# A nanobody against a thioredoxin-like fold protein

The surface this nanobody covers is a patch of largely hydrophobic loops, flanked by helices that carry positively charged side chains. It belongs to a thioredoxin-like fold domain-containing protein from the TACK group of archaea.

Target sequence: MLFRYEVCLNAGWKFMKEIKVEVIGVDPPCMRCQAARKAVEKAAERLKANGITVHIEKANIMSKEVVKRYGALVSPAIAINGTVKIMGRVPSEDEIERLLREAAK

Starting nanobody: QLQLVESGGGLVQPGGSLRLSCEASGFTTDNYFIGWYRQAPGKQRELVAFILSNGDLVYADSVKGRFTISRDNAKNTVYLQMNSLRPEDTAIYYCAATVLAGGGVNLYWGKGTPVTVSS

Here is the predicted structure of the unmutated complex.
């Protein structure tokens, strides 16, 4: 089980769990890319009550950085903590929530 | 329609060289990457080398310095020069293209050309 280091702890309060999500798609975003981002945003909001903070970043599927890191992908793609979990489809909010809970363990 | 046809694979001794070719036709946009993946038996398909739409080159760390990707626009052909070949380079090599079309990005594959590096 991986824990993040405590952030701003002066009184020994709870550990914060932080997850990085990249929503990888075309720029400007297509309809499916936008839907994928919305699903991630909604799942992330649900998890705030569980002490999980999700950092959502946009990444251009055509960029050198994405190609070097992930190879060639099909849009939309979603990477969670540097691992591609979804490619070529729009996930449900429930599916993203499950993946984020797994990443928080 | 987009077609990617590989050639140049074969059997080669360790330390040898091969040049793979990919004839690429049917692109409807300049907004694409093209290059090479490989898949060794029992392993996942991995990126080898790509030419990005802006001309930038990407290489896997395992091949950097030994493999060179290039393009001849007059012949619509992408090459992979493979030098100092090792048994670990044994794989099926696929020409692949990532194409922005229709509001999305799609990935296209050739049929593959086998490369065997063995004594």
């Amino acid at each position: 089980m991986l824990f993040r280091y405590e952030v701003c702890l002066n009184a020994g309060w709870k550990f914060m769990k932080e997850i990085k999500v990249e929503v990888i798609g075309v720029d400007p975003p297509c309809m499916r890319c936008q839907a994928a981002r919305k699903a991630v945003e909604k799942a992330a909001e649900r998890l705030k009550a569980n002490g999980i903070t999700v950092h959502i970043e946009k990444a251009n599927i055509m960029s050198k950085e994405v190609v070097k890191r992930y190879g060639a992908l099909v849009s939309p793609a979603i990477a969670i903590n540097g691992t591609v979990k979804i490619m070529g489809r729009v996930p449900s909010e429930d599916e993203i929530e499950r993946l984020l809970r797994e990443a928080a363990k | 329609q987009l077609q990617l046809v590989e050639s140049g694979g074969g059997l080669v001794q360790p330390g040898g060289s091969l040049r793979l070719s990919c004839e690429a036709s049917g692109f409807t946009t300049d907004n694409y990457f093209i290059g090479w993946y490989r898949q060794a038996p029992g392993k996942q398909r991995e990126l080898v080398a790509f030419i990005l739409s802006n001309g930038d080159l990407v290489y896997a760390d395992s091949v950097k310095g030994r493999f060179t990707i290039s393009r001849d626009n007059a012949k619509n052909t992408v090459y992979l020069q493979m030098n100092s070949l090792r048994p670990e380079d044994t794989a099926i090599y696929y020409c692949a293209a990532t194409v922005l079309a229709g509001g999305g990005v799609n990935l296209y594959w050739g049929k593959g050309t086998p490369v065997t590096v063995s004594s």

Both chains are numbered sequentially, without an antibody numbering scheme. At the start, the binder's first complementarity-determining loop, CDR1, rests on target Met62 and Val67. CDR2 covers target Lys64, Val67, Lys68 and Ala72, while CDR3 reaches Val26, Ile61, Met62, Ala72 and Ser75. The framework meets target Gly71 and Ala72.

Every structure and binding effect here comes from computation rather than measurement. Each candidate is compared with the parent, the best design up to that point, and all swaps are in the binder.

1. The Gly104Glu variant, modelled in complex with the target, is seemingly a stronger binder. Glycine at this CDR3 position only brushes target Val26 and Ser75. Glutamate lies against target Arg32, forms a salt bridge with it and hydrogen-bonds to Ser75. Pairing opposite charges probably accounts for the gain, and this candidate becomes the parent.

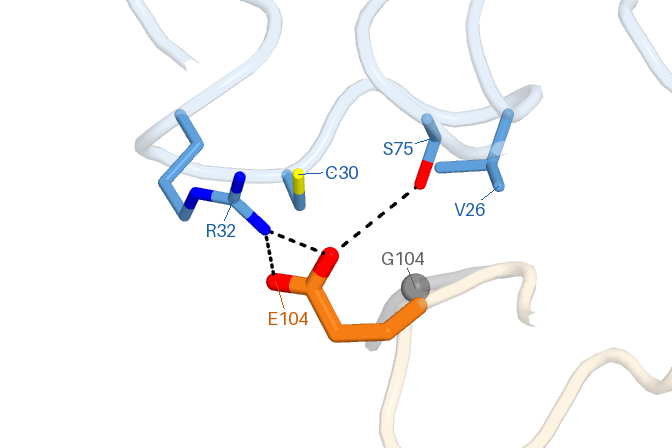
Gly104Glu, with the old residue in gray, the new side chain in orange, and target Val26, Cys30, Arg32 and Ser75 in blue. Each close-up shows one of several predicted models, with close polar atoms joined by dashes; the text counts only contacts that most of the models share.

2. In silico, Phe33Leu should raise affinity greatly. In CDR1, phenylalanine touches target Met62 and Val67, whereas leucine keeps only Met62. Elsewhere, binder Thr98 now meets target Ala72, and binder Leu107 meets target Val74. Removing the bulky benzene ring may let CDR3 settle closer. The swap is carried forward.

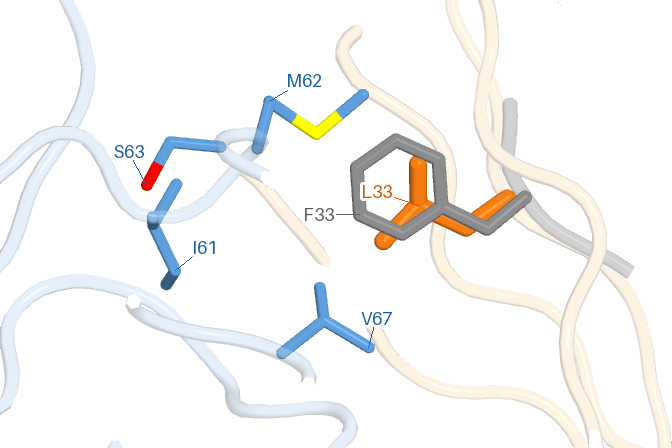
Phe33Leu beside target Ile61, Met62, Ser63 and Val67.

3. The predicted outcome for Val58Tyr, relative to the parent, is a large loss. This CDR2 valine nestles among target Lys64, Val67 and Lys68, but tyrosine retains only Lys68. Binder Phe50 shifts from target Ala72 to Lys64 and Val67, and binder Leu33 loses target Met62. The ring seems too large to fit without disturbing its neighbours, and valine stays.

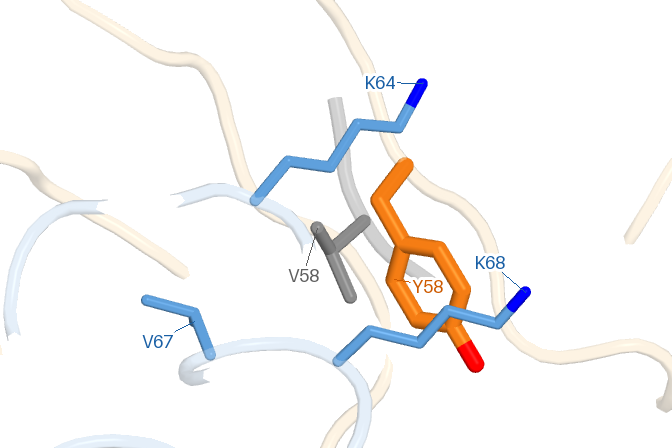
Val58Tyr with target Lys64, Val67 and Lys68.

4. Next comes Phe50Leu/Glu104Arg/Asn106Asp, predicted to bind far more loosely than the parent. Binder position 50 trades target Ala72 for Val67, and position 106 loses its faint touch on target Val74. Arginine at 104 removes the salt bridge and brings a like charge near target Arg32, while binder Val105 loses its backbone pairing with target Ser75. The charge reversal is a plausible cause, but no swap is tested alone. None is kept.

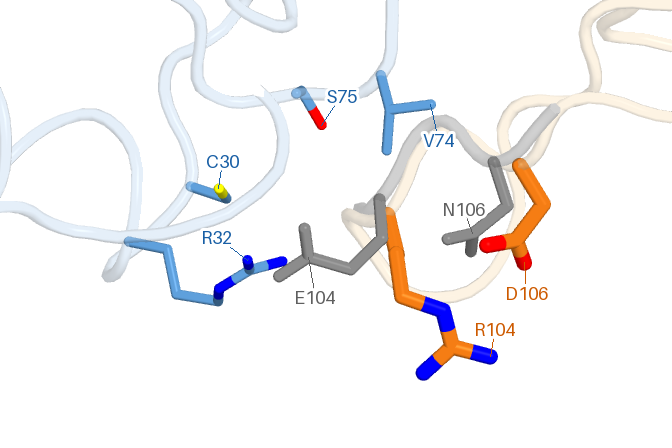
Glu104Arg/Asn106Asp near target Cys30, Arg32, Val74 and Ser75.

5. Against the target, the Ser53Asn/Thr98Ala/Leu100Asn form is predicted to perform better than the parent. In CDR2, Asn53 gains a contact with target Met62. In CDR3, Ala98 only grazes target Ala72, where threonine sat firmly, and Asn100 keeps target Met62 but gives up Val26. Binder Val105 moves from target Met62 toward Ser75, and binder Leu107 picks up target Ala72. Trimming side chains may help CDR3 seat itself, though this comparison cannot divide the credit. All three swaps enter the parent.

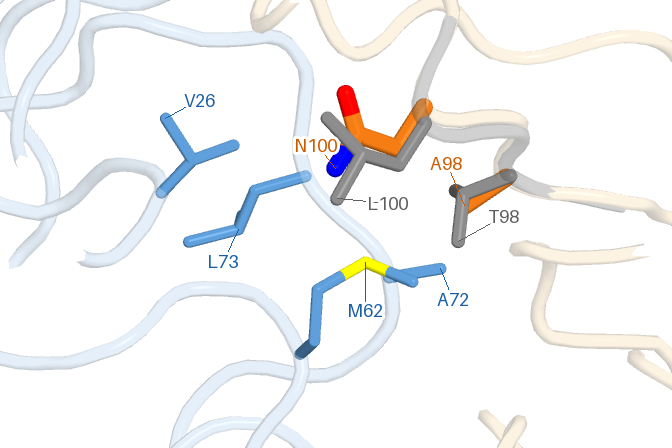
Thr98Ala/Leu100Asn with target Val26, Met62, Ala72 and Leu73.

6. Modelled with the target, the Leu57Glu variant is seemingly no different as a binder. Both side chains at this CDR2 position make only glancing contact with target Lys64. Glutamate forms no salt bridge, so its charge presumably lies too far away to help. The parent is unchanged.

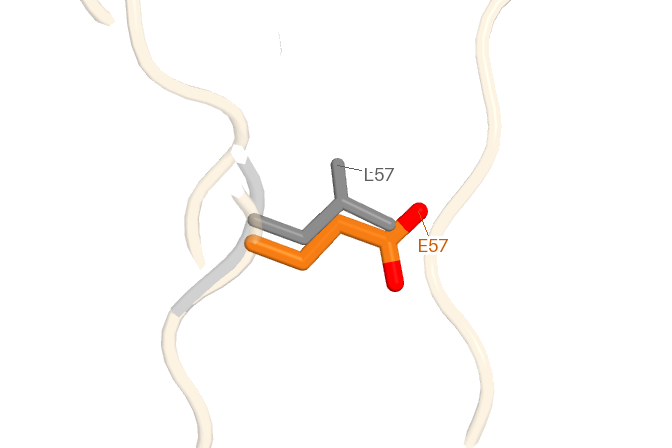
Leu57Glu, with no target residue close enough to be drawn.

7. By computation, Phe50Ile/Val58Ile/Gly103Trp should lower affinity sharply. Binder position 50 leaves target Ala72 for Val67, Ile58 keeps valine's three partners, and Trp103 in CDR3 merely skims target Val26 and Cys30. Both candidates that replace Phe50 lose its Ala72 contact and fare badly, which suggests a role for the ring, but each carries other swaps. The parent stands.

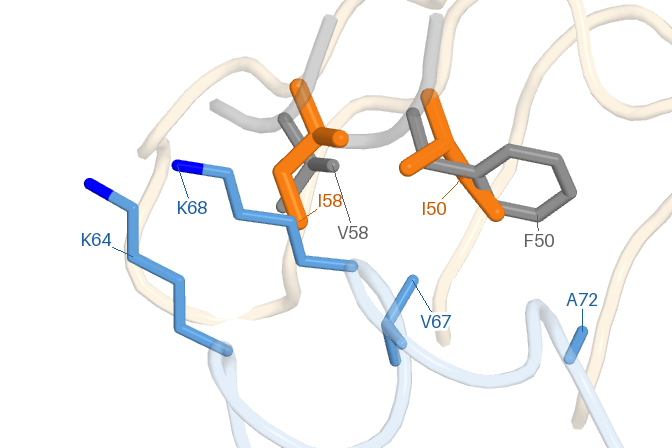
Phe50Ile/Val58Ile against target Lys64, Val67, Lys68 and Ala72.

8. For Ala98Leu/Asn100Phe/Val105Gln, the computed outcome is a heavy loss. In the parent, these CDR3 positions lie by target Ala72, Met62 and Ile61, respectively. The candidate cannot be placed reliably on the target, so there are no new contacts to explain the result. All three side chains grow, making crowding one possibility. The swaps are dropped.

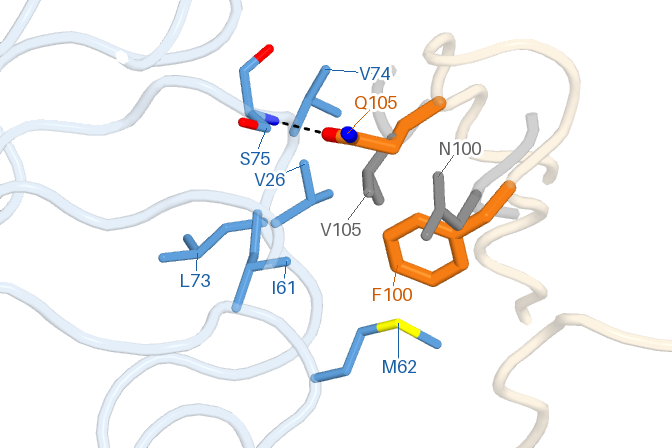
Asn100Phe/Val105Gln with target Val26, Ile61, Met62, Leu73, Val74 and Ser75.

9. The swap under evaluation is Asn53Ser, and the result is expected to bind about as tightly as the parent. Restoring serine weakens this position's contact with target Met62, while binder Val105 regains Met62 and binder Asp56 meets target Lys64. The gain in candidate 5 therefore probably comes from Thr98Ala, Leu100Asn or both. The parent keeps Asn53.

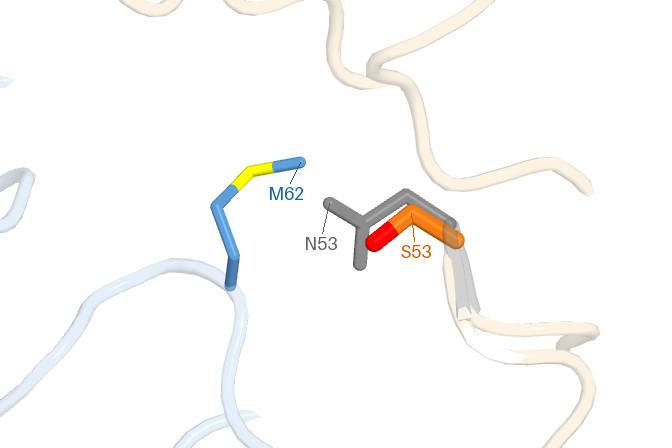
Asn53Ser beside target Met62.

10. The Leu52Asp form performs far worse than the parent in the prediction. This CDR2 leucine lies against target Lys64 and Val67, whereas aspartate makes no lasting contact, and binder Asn53 also loses target Met62. An acid near a lysine can look attractive, but lysine has a long hydrocarbon stem, and this spot appears to favor nonpolar packing. Leucine is retained.

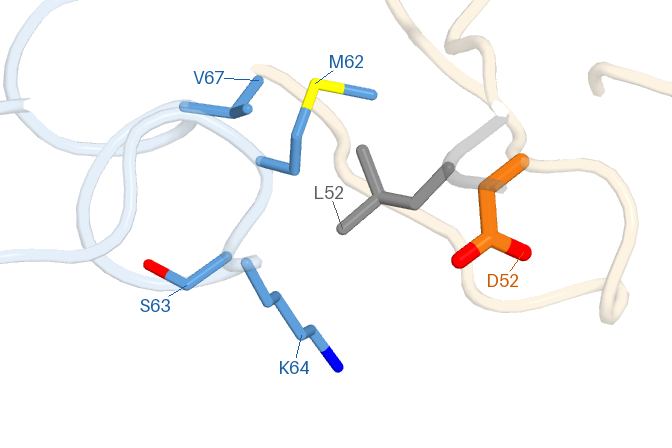
Leu52Asp near target Met62, Ser63, Lys64 and Val67.

11. The Val105Leu variant, as modelled, appears to be a much weaker binder. Leucine preserves the backbone hydrogen bonds to target Ser75 and the contact with Ile61, but leans on Met62 instead of Ser75. New contacts even appear elsewhere, including binder Leu47 with target Gly71. The contacts do not readily explain so large a loss, although valine's compact, beta-branched shape may suit this backbone pairing better. Valine stays.

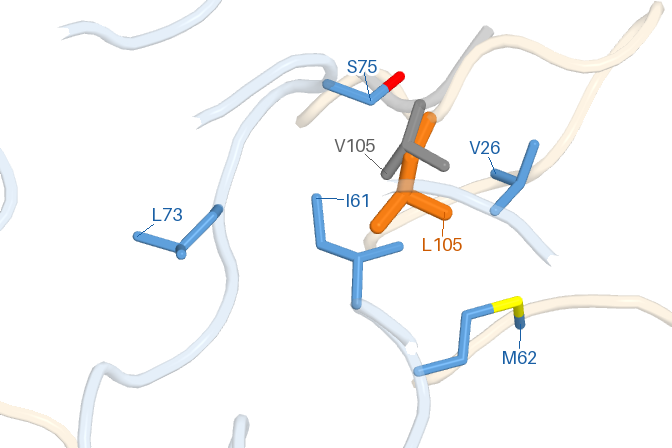
Val105Leu among target Val26, Ile61, Met62, Leu73 and Ser75.

12. In silico, Leu33Met should leave affinity about where it is. Methionine keeps target Met62 and extends to Val67 and Ala72, while binder Asn100 loses Met62 and binder Val105 gains it. The flexible chain seems to fit where phenylalanine fits poorly, but touching more residues brings no evident advantage. The parent keeps leucine.

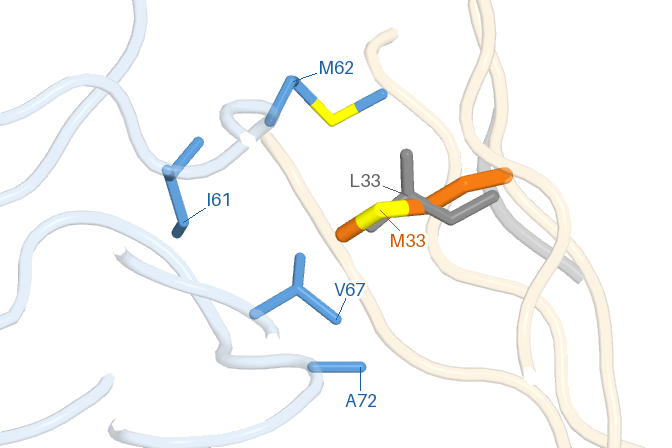
Leu33Met with target Ile61, Met62, Val67 and Ala72.

13. The predicted result of Leu107Phe, set against the parent, is a large loss. This CDR3 leucine spans target Ala72, Leu73 and Val74, while phenylalanine holds only Ala72. Both are hydrophobic, so shape is the likely difference: a flat, rigid ring may follow this loop less closely. The swap is not kept.

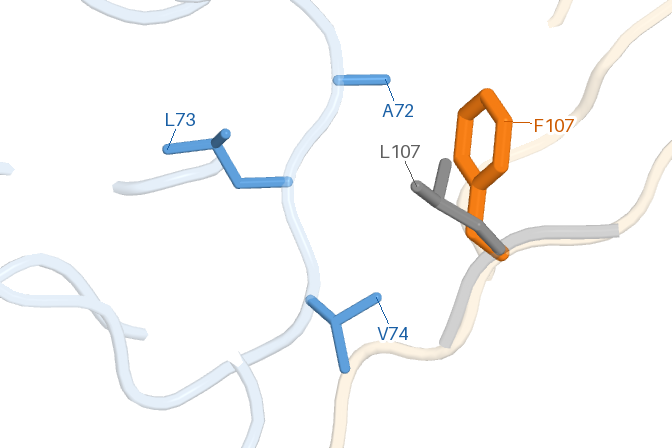
Leu107Phe beside target Ala72, Leu73 and Val74.

14. With Gly103Tyr, the resulting nanobody is predicted to bind more loosely than the parent. Glycine lightly touches target Val26, Cys30 and Ser75. Tyrosine only brushes Cys30, and binder Val105 stops packing against target Ser75, as also happens in the candidate containing Trp103. Glycine's small size or backbone freedom may help position the loop, and it remains in the parent.

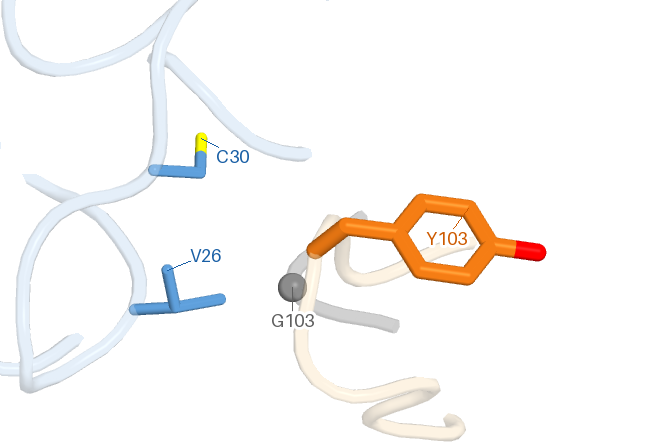
Gly103Tyr near target Val26 and Cys30.

15. Against the target, the Leu33His form is expected to perform on a par with the parent. Histidine keeps the contact with target Met62 and adds a hydrogen bond to its backbone, while binder Asn53 loses Met62. The cost of taking a polar group out of water may offset the new bond. A ring smaller than phenylalanine's thus seems tolerated, but leucine stays.

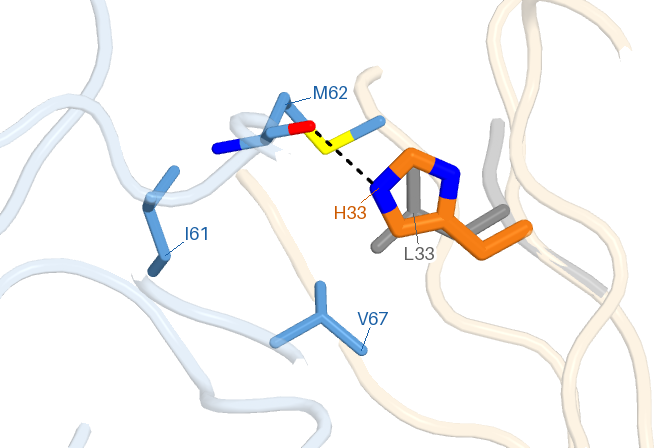
Leu33His with target Ile61, Met62 and Val67.

16. The Leu107Pro variant, modelled in the complex, is seemingly a far weaker binder. Proline retains target Val74 but loses Ala72 and Leu73, and binder Phe50 slips from target Ala72 to Val67. Like phenylalanine at this position, proline apparently cannot cover the whole stretch, and it may also constrain the backbone. The swap is discarded.

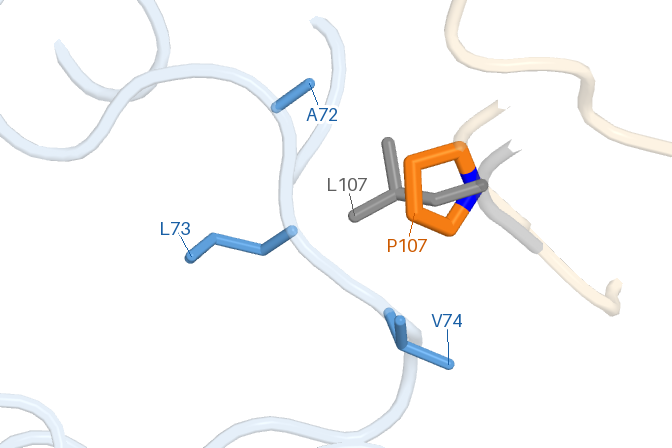
Leu107Pro beside target Ala72, Leu73 and Val74.

The best design overall is candidate 5, which carries Phe33Leu/Ser53Asn/Thr98Ala/Leu100Asn/Gly104Glu. It is predicted to bind far better than the starting nanobody, and its interface is modelled with confidence.

Final nanobody: QLQLVESGGGLVQPGGSLRLSCEASGFTTDNYLIGWYRQAPGKQRELVAFILNNGDLVYADSVKGRFTISRDNAKNTVYLQMNSLRPEDTAIYYCAAAVNAGGEVNLYWGKGTPVTVSS

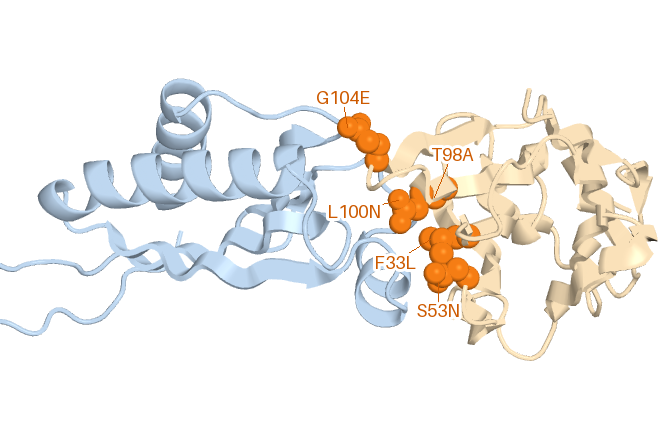
The whole final complex, with the target in pale blue, the binder in pale orange and side chains that differ from the start as orange spheres.

The predictions favor a binder that lays closely fitting aliphatic side chains on this target. Binder Leu52 and Val58 cover the target helix around Lys64 and Val67, and binder Leu107 spans target Ala72 to Val74. Binder Val105 rests on target Ile61 while pairing its backbone with Ser75, and glutamate at binder position 104 complements target Arg32. Binder Tyr37 and Phe50 also engage target Ala72, through a hydrogen bond and packing respectively, though neither is varied alone.

There is more latitude around target Met62, where binder position 33 accepts leucine, methionine or histidine, and position 53 accepts serine or asparagine. Binder Ala98 and Asn100 are favored as a pair, and glycine is preferred at 103. The predictions argue against phenylalanine at 33 or 107, tyrosine at 58 or 103, aspartate at 52, proline at 107 and even the modest step from valine to leucine at 105. On this surface they reward matching shape and a well-placed charge over added bulk.